The target is a type III secretion system chaperone from Thalassomonas.

Target sequence: MNNTTDILNQWLQEISSASDTPLSLDQSHRCFIGTNNNVDLMVCGDPLSENFSVFLHICDMKDITDIEVFQALLALNLKPAYTCGGALAYDEGKQSLILTFSHEYQGLTAREFGNMLENLSQAVAPLQEYVKTLFDDASTSIQEQTAPNPLQMLRI

Starting binder sequence: SLNFYFSPLAQALYEADQLEGPADPATIESTRRALDAMAEKQARSPEERAELDRIIELIIRVMEIGGPDAEPLLREARARYRALLARRAQ

This is the structural model for those sequences.
């Protein structure tokens, strides 16, 4: 129906042509992928948009209630090196931290699309580790001010 | 290089997590059929097939229960799925 979803399907087929799992969009224009980096990602097309989106699960936040943690996560969005050009978002329904990424179809090849997925996938583990230090610092900082939190060390 | 594993399983886990109550029986049967076909096509050993079958049964039970009461089963299914991905990365 829409040229953009056809393009995305073609890219997904091409990057998965050598794998056990052929990739395609479902009826809701989503494709779910487990990767060799032990990363879950979802690729989404939008027939009303010139952009596709990628969503990567970073961590569970079900037990996180400290507002300073959310403030620190928002501040991290000012540092593209940590977010790989994407943005951190909170999925309230799942109480999860998600890395979001959006990019135009125009001018891309399937190879470049695959490289983008690889780059995003590789960014997840370092980001998970950094975010865990924020959670640990918040849980220990209620009664203590002993060590600088990781955000104070990430000066720009 | 990026390798892709078990996309139908990842989708089923995502959709099962969205349920607020039991899925209808036709959806459950359709999901089992799709996941069984995936396991038959993609398993590389009898041991891996057995693990895929265990994950599939957990997902089906999550779909039969639905909502918060299924959370422990969903958590176990995810843990096994991630362990399976980690083994494939070897």
């Amino acid at each position: 129906m829409n040229n953009t979803t056809d393009i995305l399907n073609q890219w997904l087929q091409e990057i998965s042509s050598a794998s056990d799992t052929p990739l395609s969009l479902d009826q809701s224009h989503r494709c779910f992928i487990g990767t060799n980096n032990n990363v879950d990602l979802m690729v989404c097309g939008d027939p009303l948009s010139e952009n596709f989106s990628v969503f990567l699960h970073i961590c569970d936040m079900k037990d996180i209630t400290d507002i300073e943690v959310f403030q620190a996560l928002l501040a991290l969005n000012l540092k593209p090196a940590y977010t790989c050009g994407g943005a951190l978002a909170y999925d309230e329904g799942k109480q999860s931290l998600i890395l979001t990424f959006s990019h135009e179809y125009q001018g891309l090849t399937a190879r470049e699309f695959g490289n983008m997925l690889e780059n995003l996938s590789q960014a997840v583990a370092p980001l998970q580790e950094y975010v865990k230090t924020l959670f640990d610092d918040a849980s220990t900082s209620i009664q203590e001010q002993t060590a600088p939190n990781p955000l104070q060390m990430l000066r720009i | 290089s990026l390798n892709f594993y078990f996309s139908p399983l990842a989708q089923a886990l995502y959709e099962a997590d969205q349920l607020e109550g039991p899925a209808d029986p036709a959806t459950i049967e359709s999901t089992r059929r799709a996941l069984d076909a995936m396991a038959e096509k993609q398993a590389r050993s009898p041991e891996e097939r057995a693990e895929l079958d265990r994950i599939i049964e957990l997902i089906i039970r999550v779909m039969e229960i639905g909502g918060p009461d299924a959370e422990p089963l969903l958590r176990e299914a995810r843990a096994r799925y991630r362990a399976l991905l980690a083994r494939r990365a070897q």

No laboratory binding result enters this text: the structures and the effects of every mutation are all computed predictions.

Round 1 makes two mutations in the starting binder, F4->I + R44->E. F4 lies on the binder's first strand, with its ring against I15, S16, L23 and I33 of the target, a largely greasy patch. R44, in a loop, forms a salt bridge with the target's D20. What happens when the ring becomes a smaller branched chain and the positive charge becomes negative?

Result: The pair is expected to hurt binding. No reliable model of the new contacts is available, so the reason has to be inferred from chemistry: a glutamate at 44 would face D20 with like charge instead of opposite charge. The isoleucine may matter too, and the round can't divide the blame. Neither mutation is kept.

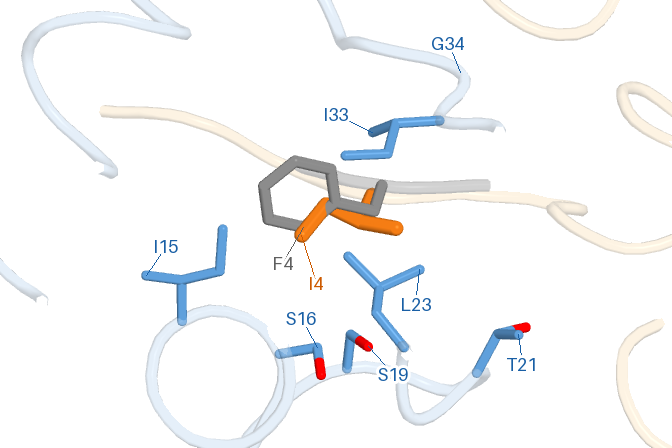
Close-up of F4->I, with the old side chain in gray, the new one in orange and target residues including I15, S16, L23 and I33 in blue. Each close-up shows one of several predicted models, with close polar atoms joined by dashes; some don't hold up in repeat predictions, and the text doesn't count them.

Round 2 tries N3->K in the starting binder. N3 sits in the loop leading into the first strand. It pairs with the target's N36 backbone to backbone, its backbone also bonds to N36, and it packs against that same residue. What does a longer, positively charged side chain do here?

Result: Predicted binding is improved, and K3 is carried forward. All of the contacts with N36 survive, which makes sense because the hydrogen bonds come from the binder's backbone and not from the side chain that changed. Nearby, the backbone of S7 now bonds to T21 and A10 reaches I33. No new partner for the lysine's charge appears, so the contacts don't fully explain the gain.

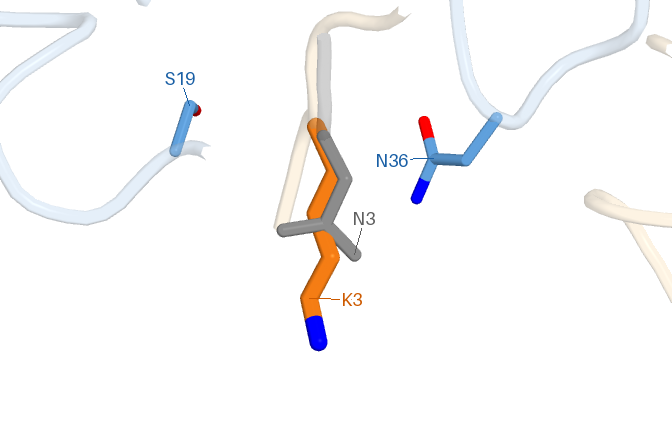
Close-up of N3->K with the target's S19 and N36.

Round 3 takes the best design so far, now with K3, and applies L2->M. L2, near the start of the chain, packs on the target's T35, L117 and E118. Can a longer, more flexible greasy side chain do the same job?

Result: Predicted binding is unchanged, so L2 stays. M2 still packs on L117 and E118 but no longer on T35. The likely reason is that one greasy side chain has replaced another, leaving the character of the contact much as it was.

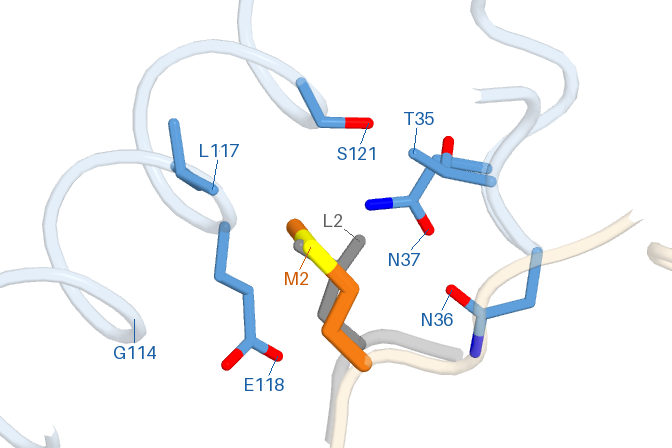
Close-up of L2->M with target residues including T35, L117 and E118.

Round 4 applies R82->Y. R82 is on the binder's last helix, where it forms a salt bridge with D40, on a strand of the target. The mutation gives up a full positive charge for an aromatic ring with a hydroxyl group. Is that a good trade?

Result: Computed binding goes up, and Y82 joins the best design so far. The new residue packs on D40 where the arginine had paired with it by charge. Elsewhere, the binder's D17 loses its salt bridge with K94. Two salt bridges disappear and the prediction still improves, so the broad surface of the ring probably suits this spot better than the charge did.

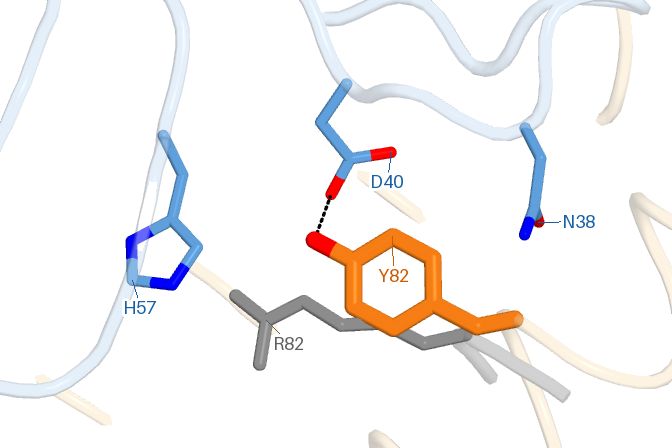
Close-up of R82->Y with the target's N38, D40 and H57.

Round 5 moves away from the contact surface with E20->P. E20 is in a binder loop and has no steady contact with the target. Does a residue that touches nothing matter?

Result: The mutation is predicted to destabilize the complex, and E20 is retained. P20 makes no steady contact either. D17, close by in the sequence, regains its salt bridge with K94 but stops packing on it. The contacts don't account for the loss. One possible reason is that proline restricts the backbone, which could disturb the binder's own loop.

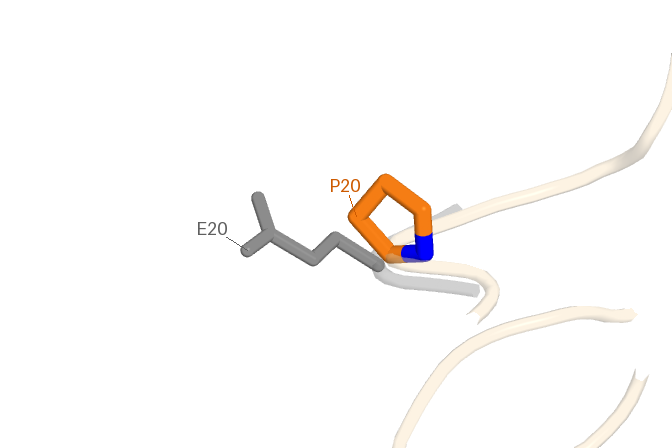
Close-up of E20->P, where no target residue is close enough to be drawn.

Round 6 tests Q42->E. Q42, on the binder's second helix, packs against D20 and T21 in the target. The two side chains are nearly the same size, but glutamate is negatively charged. How does that charge fare?

Result: It is expected to hurt, and Q42 stays. E42 still packs on D20 and T21 and even forms a hydrogen bond with T21, while Y82 now reaches H57. The likely cost is electrostatic, since the new negative charge lies against the negative charge of D20.

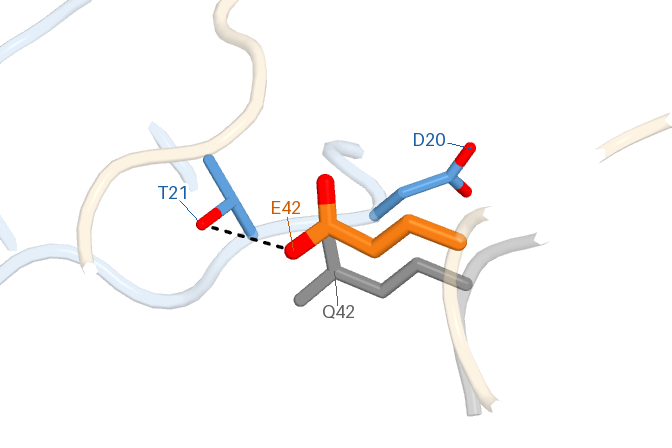
Close-up of Q42->E with the target's D20 and T21.

Round 7 concerns the same acidic residue from another side, with R88->L. R88 is near the end of the last helix and forms a salt bridge with the target's D20. What if a greasy side chain takes its place?

Result: Predicted binding is strongly reduced, and R88 is kept. L88 finds no steady contact of its own. S7 also loses its backbone bond to T21, and Q42 stops packing on D20. A neutral leucine can't replace the attraction between arginine and aspartate, which is the probable reason for so large a drop.

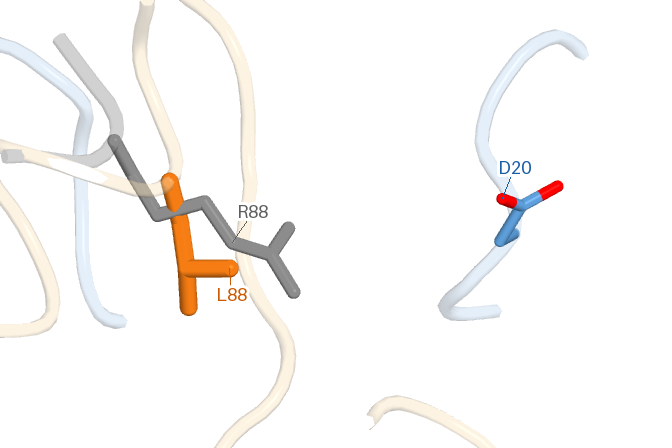
Close-up of R88->L with the target's D20.

Round 8 shortens a side chain without changing its charge, through E15->D. E15, on the first helix, forms a salt bridge with the target's R30 but also lies close to D26, which has the same charge as itself. Does a shorter acid get the benefit without the drawback?

Result: Computed binding goes down, so E15 remains. D15 keeps the salt bridge with R30, and the closeness to D26 is no longer seen. D17 regains its salt bridge with K94, and the side chain of Q42 bonds to the backbone of D20. On paper these contacts look no poorer than before, so they leave the loss unexplained.

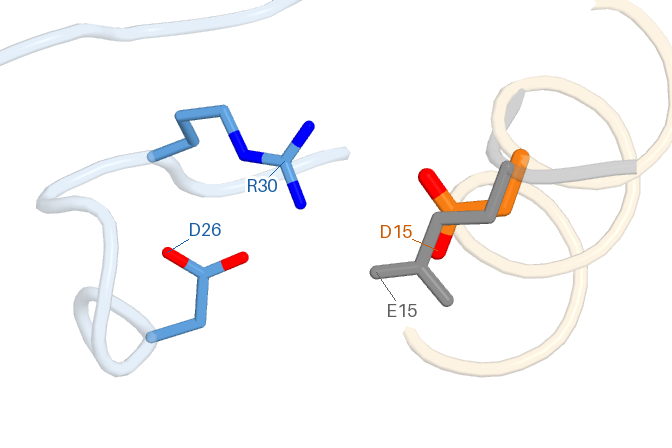
Close-up of E15->D with the target's D26 and R30.

Round 9 applies A89->R. A89, one residue from the end of the binder, packs its small side chain on N36. Would a long, charged side chain find more to hold?

Result: The complex is predicted to be destabilized by a wide margin, and A89 stays. R89 does form a hydrogen bond with the backbone of N36, and the backbone of A86 gains one with N38. These additions don't rescue the design. A likely reason is size: the arginine is much bulkier than the alanine that sat close to the target here.

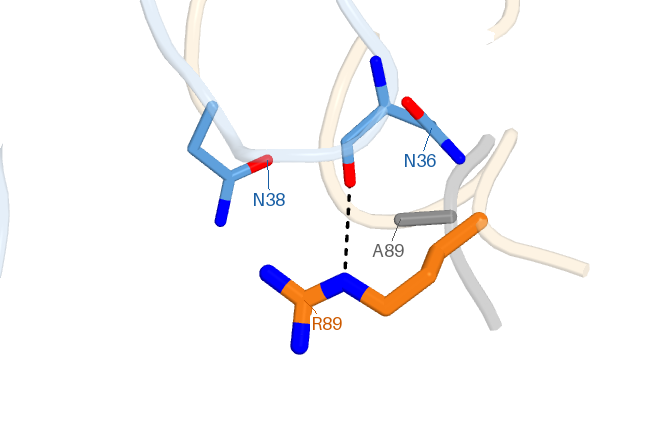
Close-up of A89->R with the target's N36 and N38.

Round 10 makes the same kind of change three residues earlier, A86->R. A86 is on the same helix and only grazes the target's N38. Does a position with so little contact have room for arginine?

Result: This mutation is expected to hurt, and A86 is kept. R86 packs on N38, so there is more contact than before and yet a poorer prediction. Bulk may again be the problem. N38 is also uncharged, so it offers the arginine no salt bridge in return.

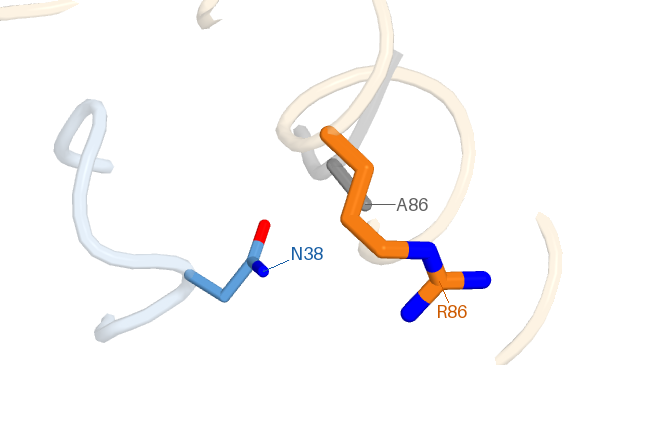
Close-up of A86->R with the target's N38.

Round 11 turns to the first strand with Y5->H. Y5 pairs backbone to backbone with G34 and lays its side chain on T35 and N36. Histidine is also a ring, but smaller and more polar. Is it a fair substitute?

Result: Predicted binding is reduced by a large amount, and Y5 stays in the best design so far. H5 keeps the pairing with G34 and still packs on T35 and N36, and the backbone of A86 picks up a bond to N38. The contact list therefore hardly registers the damage. The smaller ring probably covers less of the target's surface than tyrosine does.

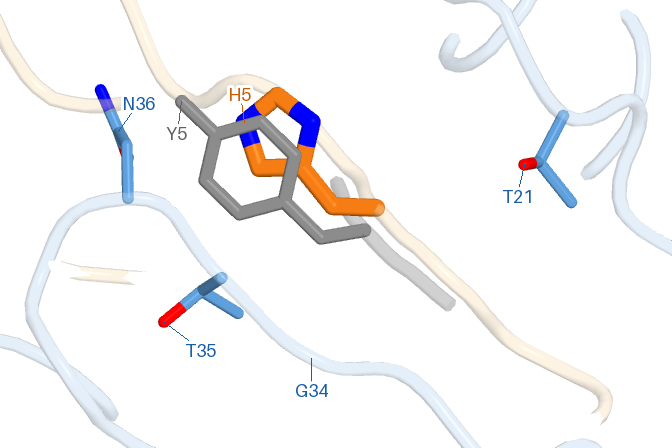
Close-up of Y5->H with the target's T21, G34, T35 and N36.

Round 12 makes two mutations together, L2->V + A89->G. L2 packs on T35, L117 and E118, and A89 packs on N36. Both side chains become smaller, at opposite ends of the chain. What does the trimming do?

Result: Computed binding goes up by a large margin, and both V2 and G89 are carried forward. The binder settles into a shifted position on the target. V2 packs on T35 and E118, while G89 merely grazes N38. F4 now packs on T35, L117 and E118, having left S16 and L23, and Y5 no longer packs on N36. Smaller side chains may have let the binder settle differently, but this round can't say which of the two matters.

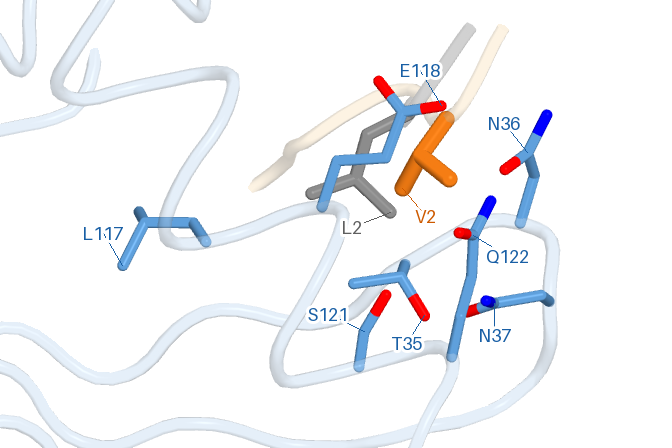
Close-up of L2->V with target residues including T35, L117 and E118.

Round 13 is another double, S7->E + Q11->S. S7, just after the first strand, pairs backbone to backbone with F32 and packs on I33. Q11, on the first helix, packs on F32. One side chain grows and gains a charge, while the other shrinks. How does the design respond?

Result: The pair is predicted to destabilize the complex severely, and S7 and Q11 are both retained. The model of the new contacts is too uncertain to read. A plausible reason is that a charged glutamate fits poorly beside the greasy I33, although the shorter serine at 11 could contribute as well.

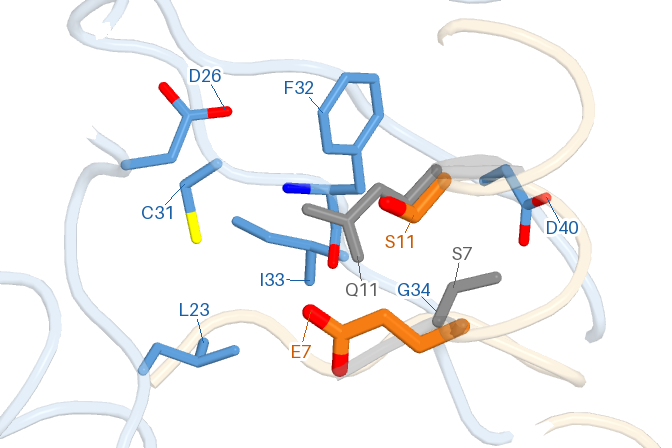
Close-up of S7->E + Q11->S, with the variant laid onto the earlier design's pose, and target residues including F32, I33 and D40.

Round 14 tries A79->R. A79 is on the last helix and has no steady contact with the target. Can a long positive side chain reach out and make one?

Result: Predicted binding is unchanged, so A79 stays. R79 just brushes D60, and elsewhere S7 gains a hydrogen bond with D40. The charges of R79 and D60 are opposite, but so slight a contact probably adds little.

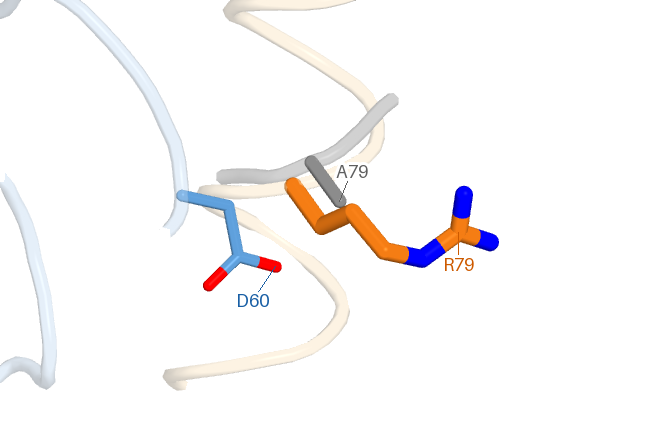
Close-up of A79->R with the target's D60.

Round 15 applies L9->F, at the start of the first helix. L9 has no steady contact with the target. Does swapping one greasy side chain for a larger aromatic one have any effect from there?

Result: The mutation is expected to help, and F9 is carried forward. It touches the target no more than L9 did. S7 gains a hydrogen bond with D40, and L85 now packs on D40 too. Any benefit from F9 must be indirect, perhaps through the larger ring's effect on the binder itself. The same S7 bond appeared in the previous round without a gain, so it isn't a sufficient explanation.

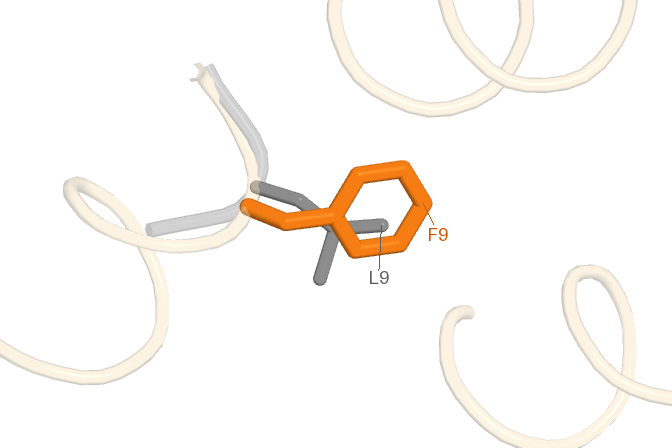
Close-up of L9->F, where no target residue is close enough to be drawn.

Round 16 combines Q11->L + D17->K. Q11 packs on F32, and D17 forms a salt bridge with K94. One mutation makes a polar residue greasy, and the other reverses a charge that has an opposite partner. Where does that leave the design?

Result: Predicted binding is about the same, and neither mutation is kept. L11 still packs on F32. K17 gives up the salt bridge, and its side chain instead packs on G93 and bonds to that residue's backbone. E15 regains its salt bridge with R30, while L85 lets go of D40. Gains and losses seem to offset each other, though the pair hides what each mutation does alone.

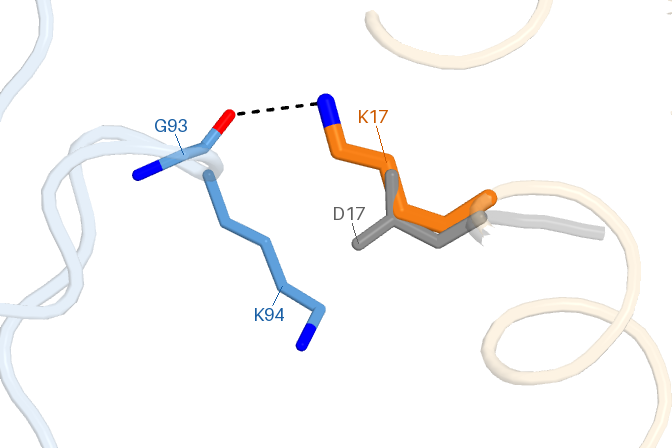
Close-up of D17->K with the target's G93 and K94.

Round 17 applies V2->L, putting the original leucine back into the best design so far. V2 packs on T35 and E118. Does the larger side chain make a difference in this new setting?

Result: No real change in binding is predicted, and V2 stays. L2 packs on T35, N37 and E118, while F4 loses its contact with E118. Both side chains are greasy, which probably explains why either is accepted.

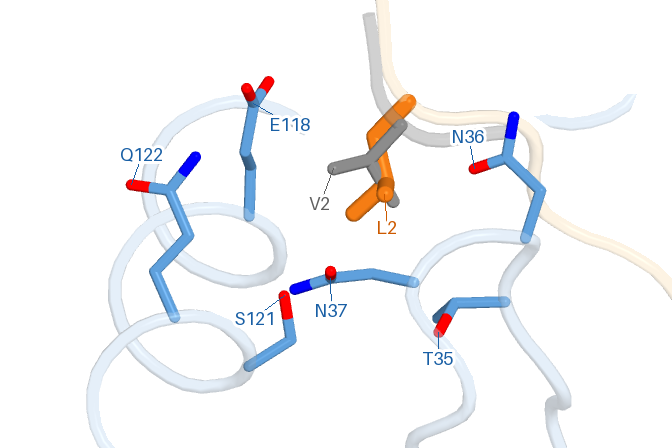
Close-up of V2->L with target residues including T35, N37 and E118.

Round 18 applies G89->A, restoring the original alanine near the end of the last helix. G89 only grazes N38. Does one extra methyl group count?

Result: Computed binding holds steady, so G89 stays. A89 lightly touches N37 and N38. The difference in size is small, and so, apparently, is its effect.

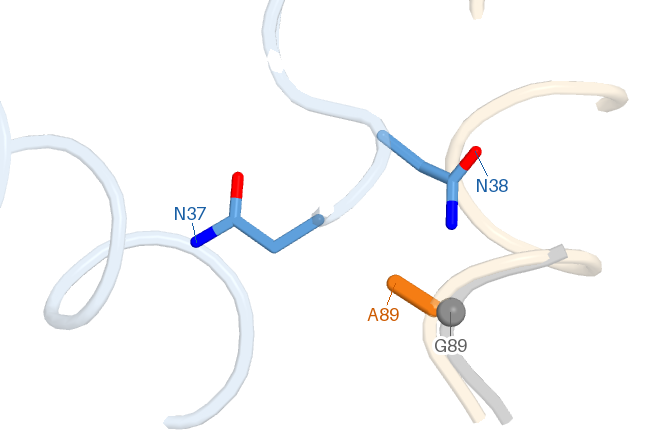
Close-up of G89->A with the target's N37 and N38.

The overall best is therefore the design from round 15, which carries L2->V, N3->K, L9->F, R82->Y and A89->G. It is predicted to bind far better than the starting design.

Final binder sequence: SVKFYFSPFAQALYEADQLEGPADPATIESTRRALDAMAEKQARSPEERAELDRIIELIIRVMEIGGPDAEPLLREARARYYALLARRGQ

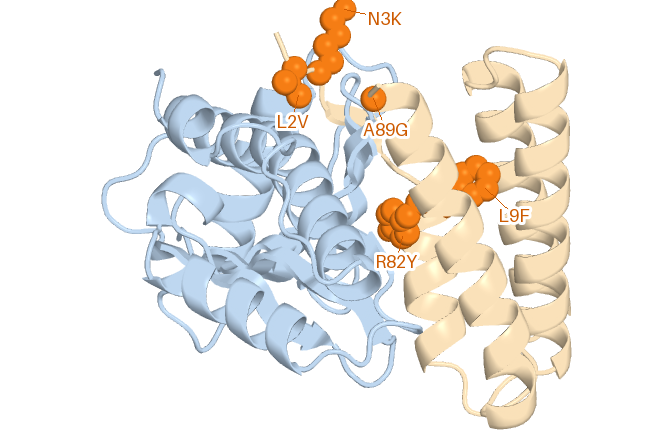
The whole final complex, with the target in pale blue, the binder in pale orange and the side chains that differ from the start as orange spheres.

What does this target want from a binder? The predictions favor a first strand that pairs with the target's F32, G34 and N36 through its backbone, with large aromatic side chains on it. Y5 should stay tyrosine, since even histidine costs a lot. F4 covers I15, I33, T35, L117 and E118 in the final model. Replacing it went badly, but only alongside R44->E. Position 2 needs something greasy, and valine, leucine and methionine have all served. Lysine is favored at position 3, for reasons the contacts leave open.

Around the acidic D20, the predictions favor arginine at 88 and a neutral glutamine at 42, and they disfavor added negative charge. R88 packs on N38 in the final model, so its salt bridge with D20 belongs to the earlier pose. On the last helix, tyrosine at 82 is preferred to arginine, and positions 86 and 89 should stay small: arginine hurts at both, while glycine and alanine are equivalent at 89 in the final setting. Glutamate is favored over aspartate at 15.

Away from the target, phenylalanine at 9 helps and proline at 20 is best avoided. Two questions remain open. The large gain from L2->V + A89->G was not undone by reversing either one alone, and the harm from S7->E + Q11->S can't be assigned to one position.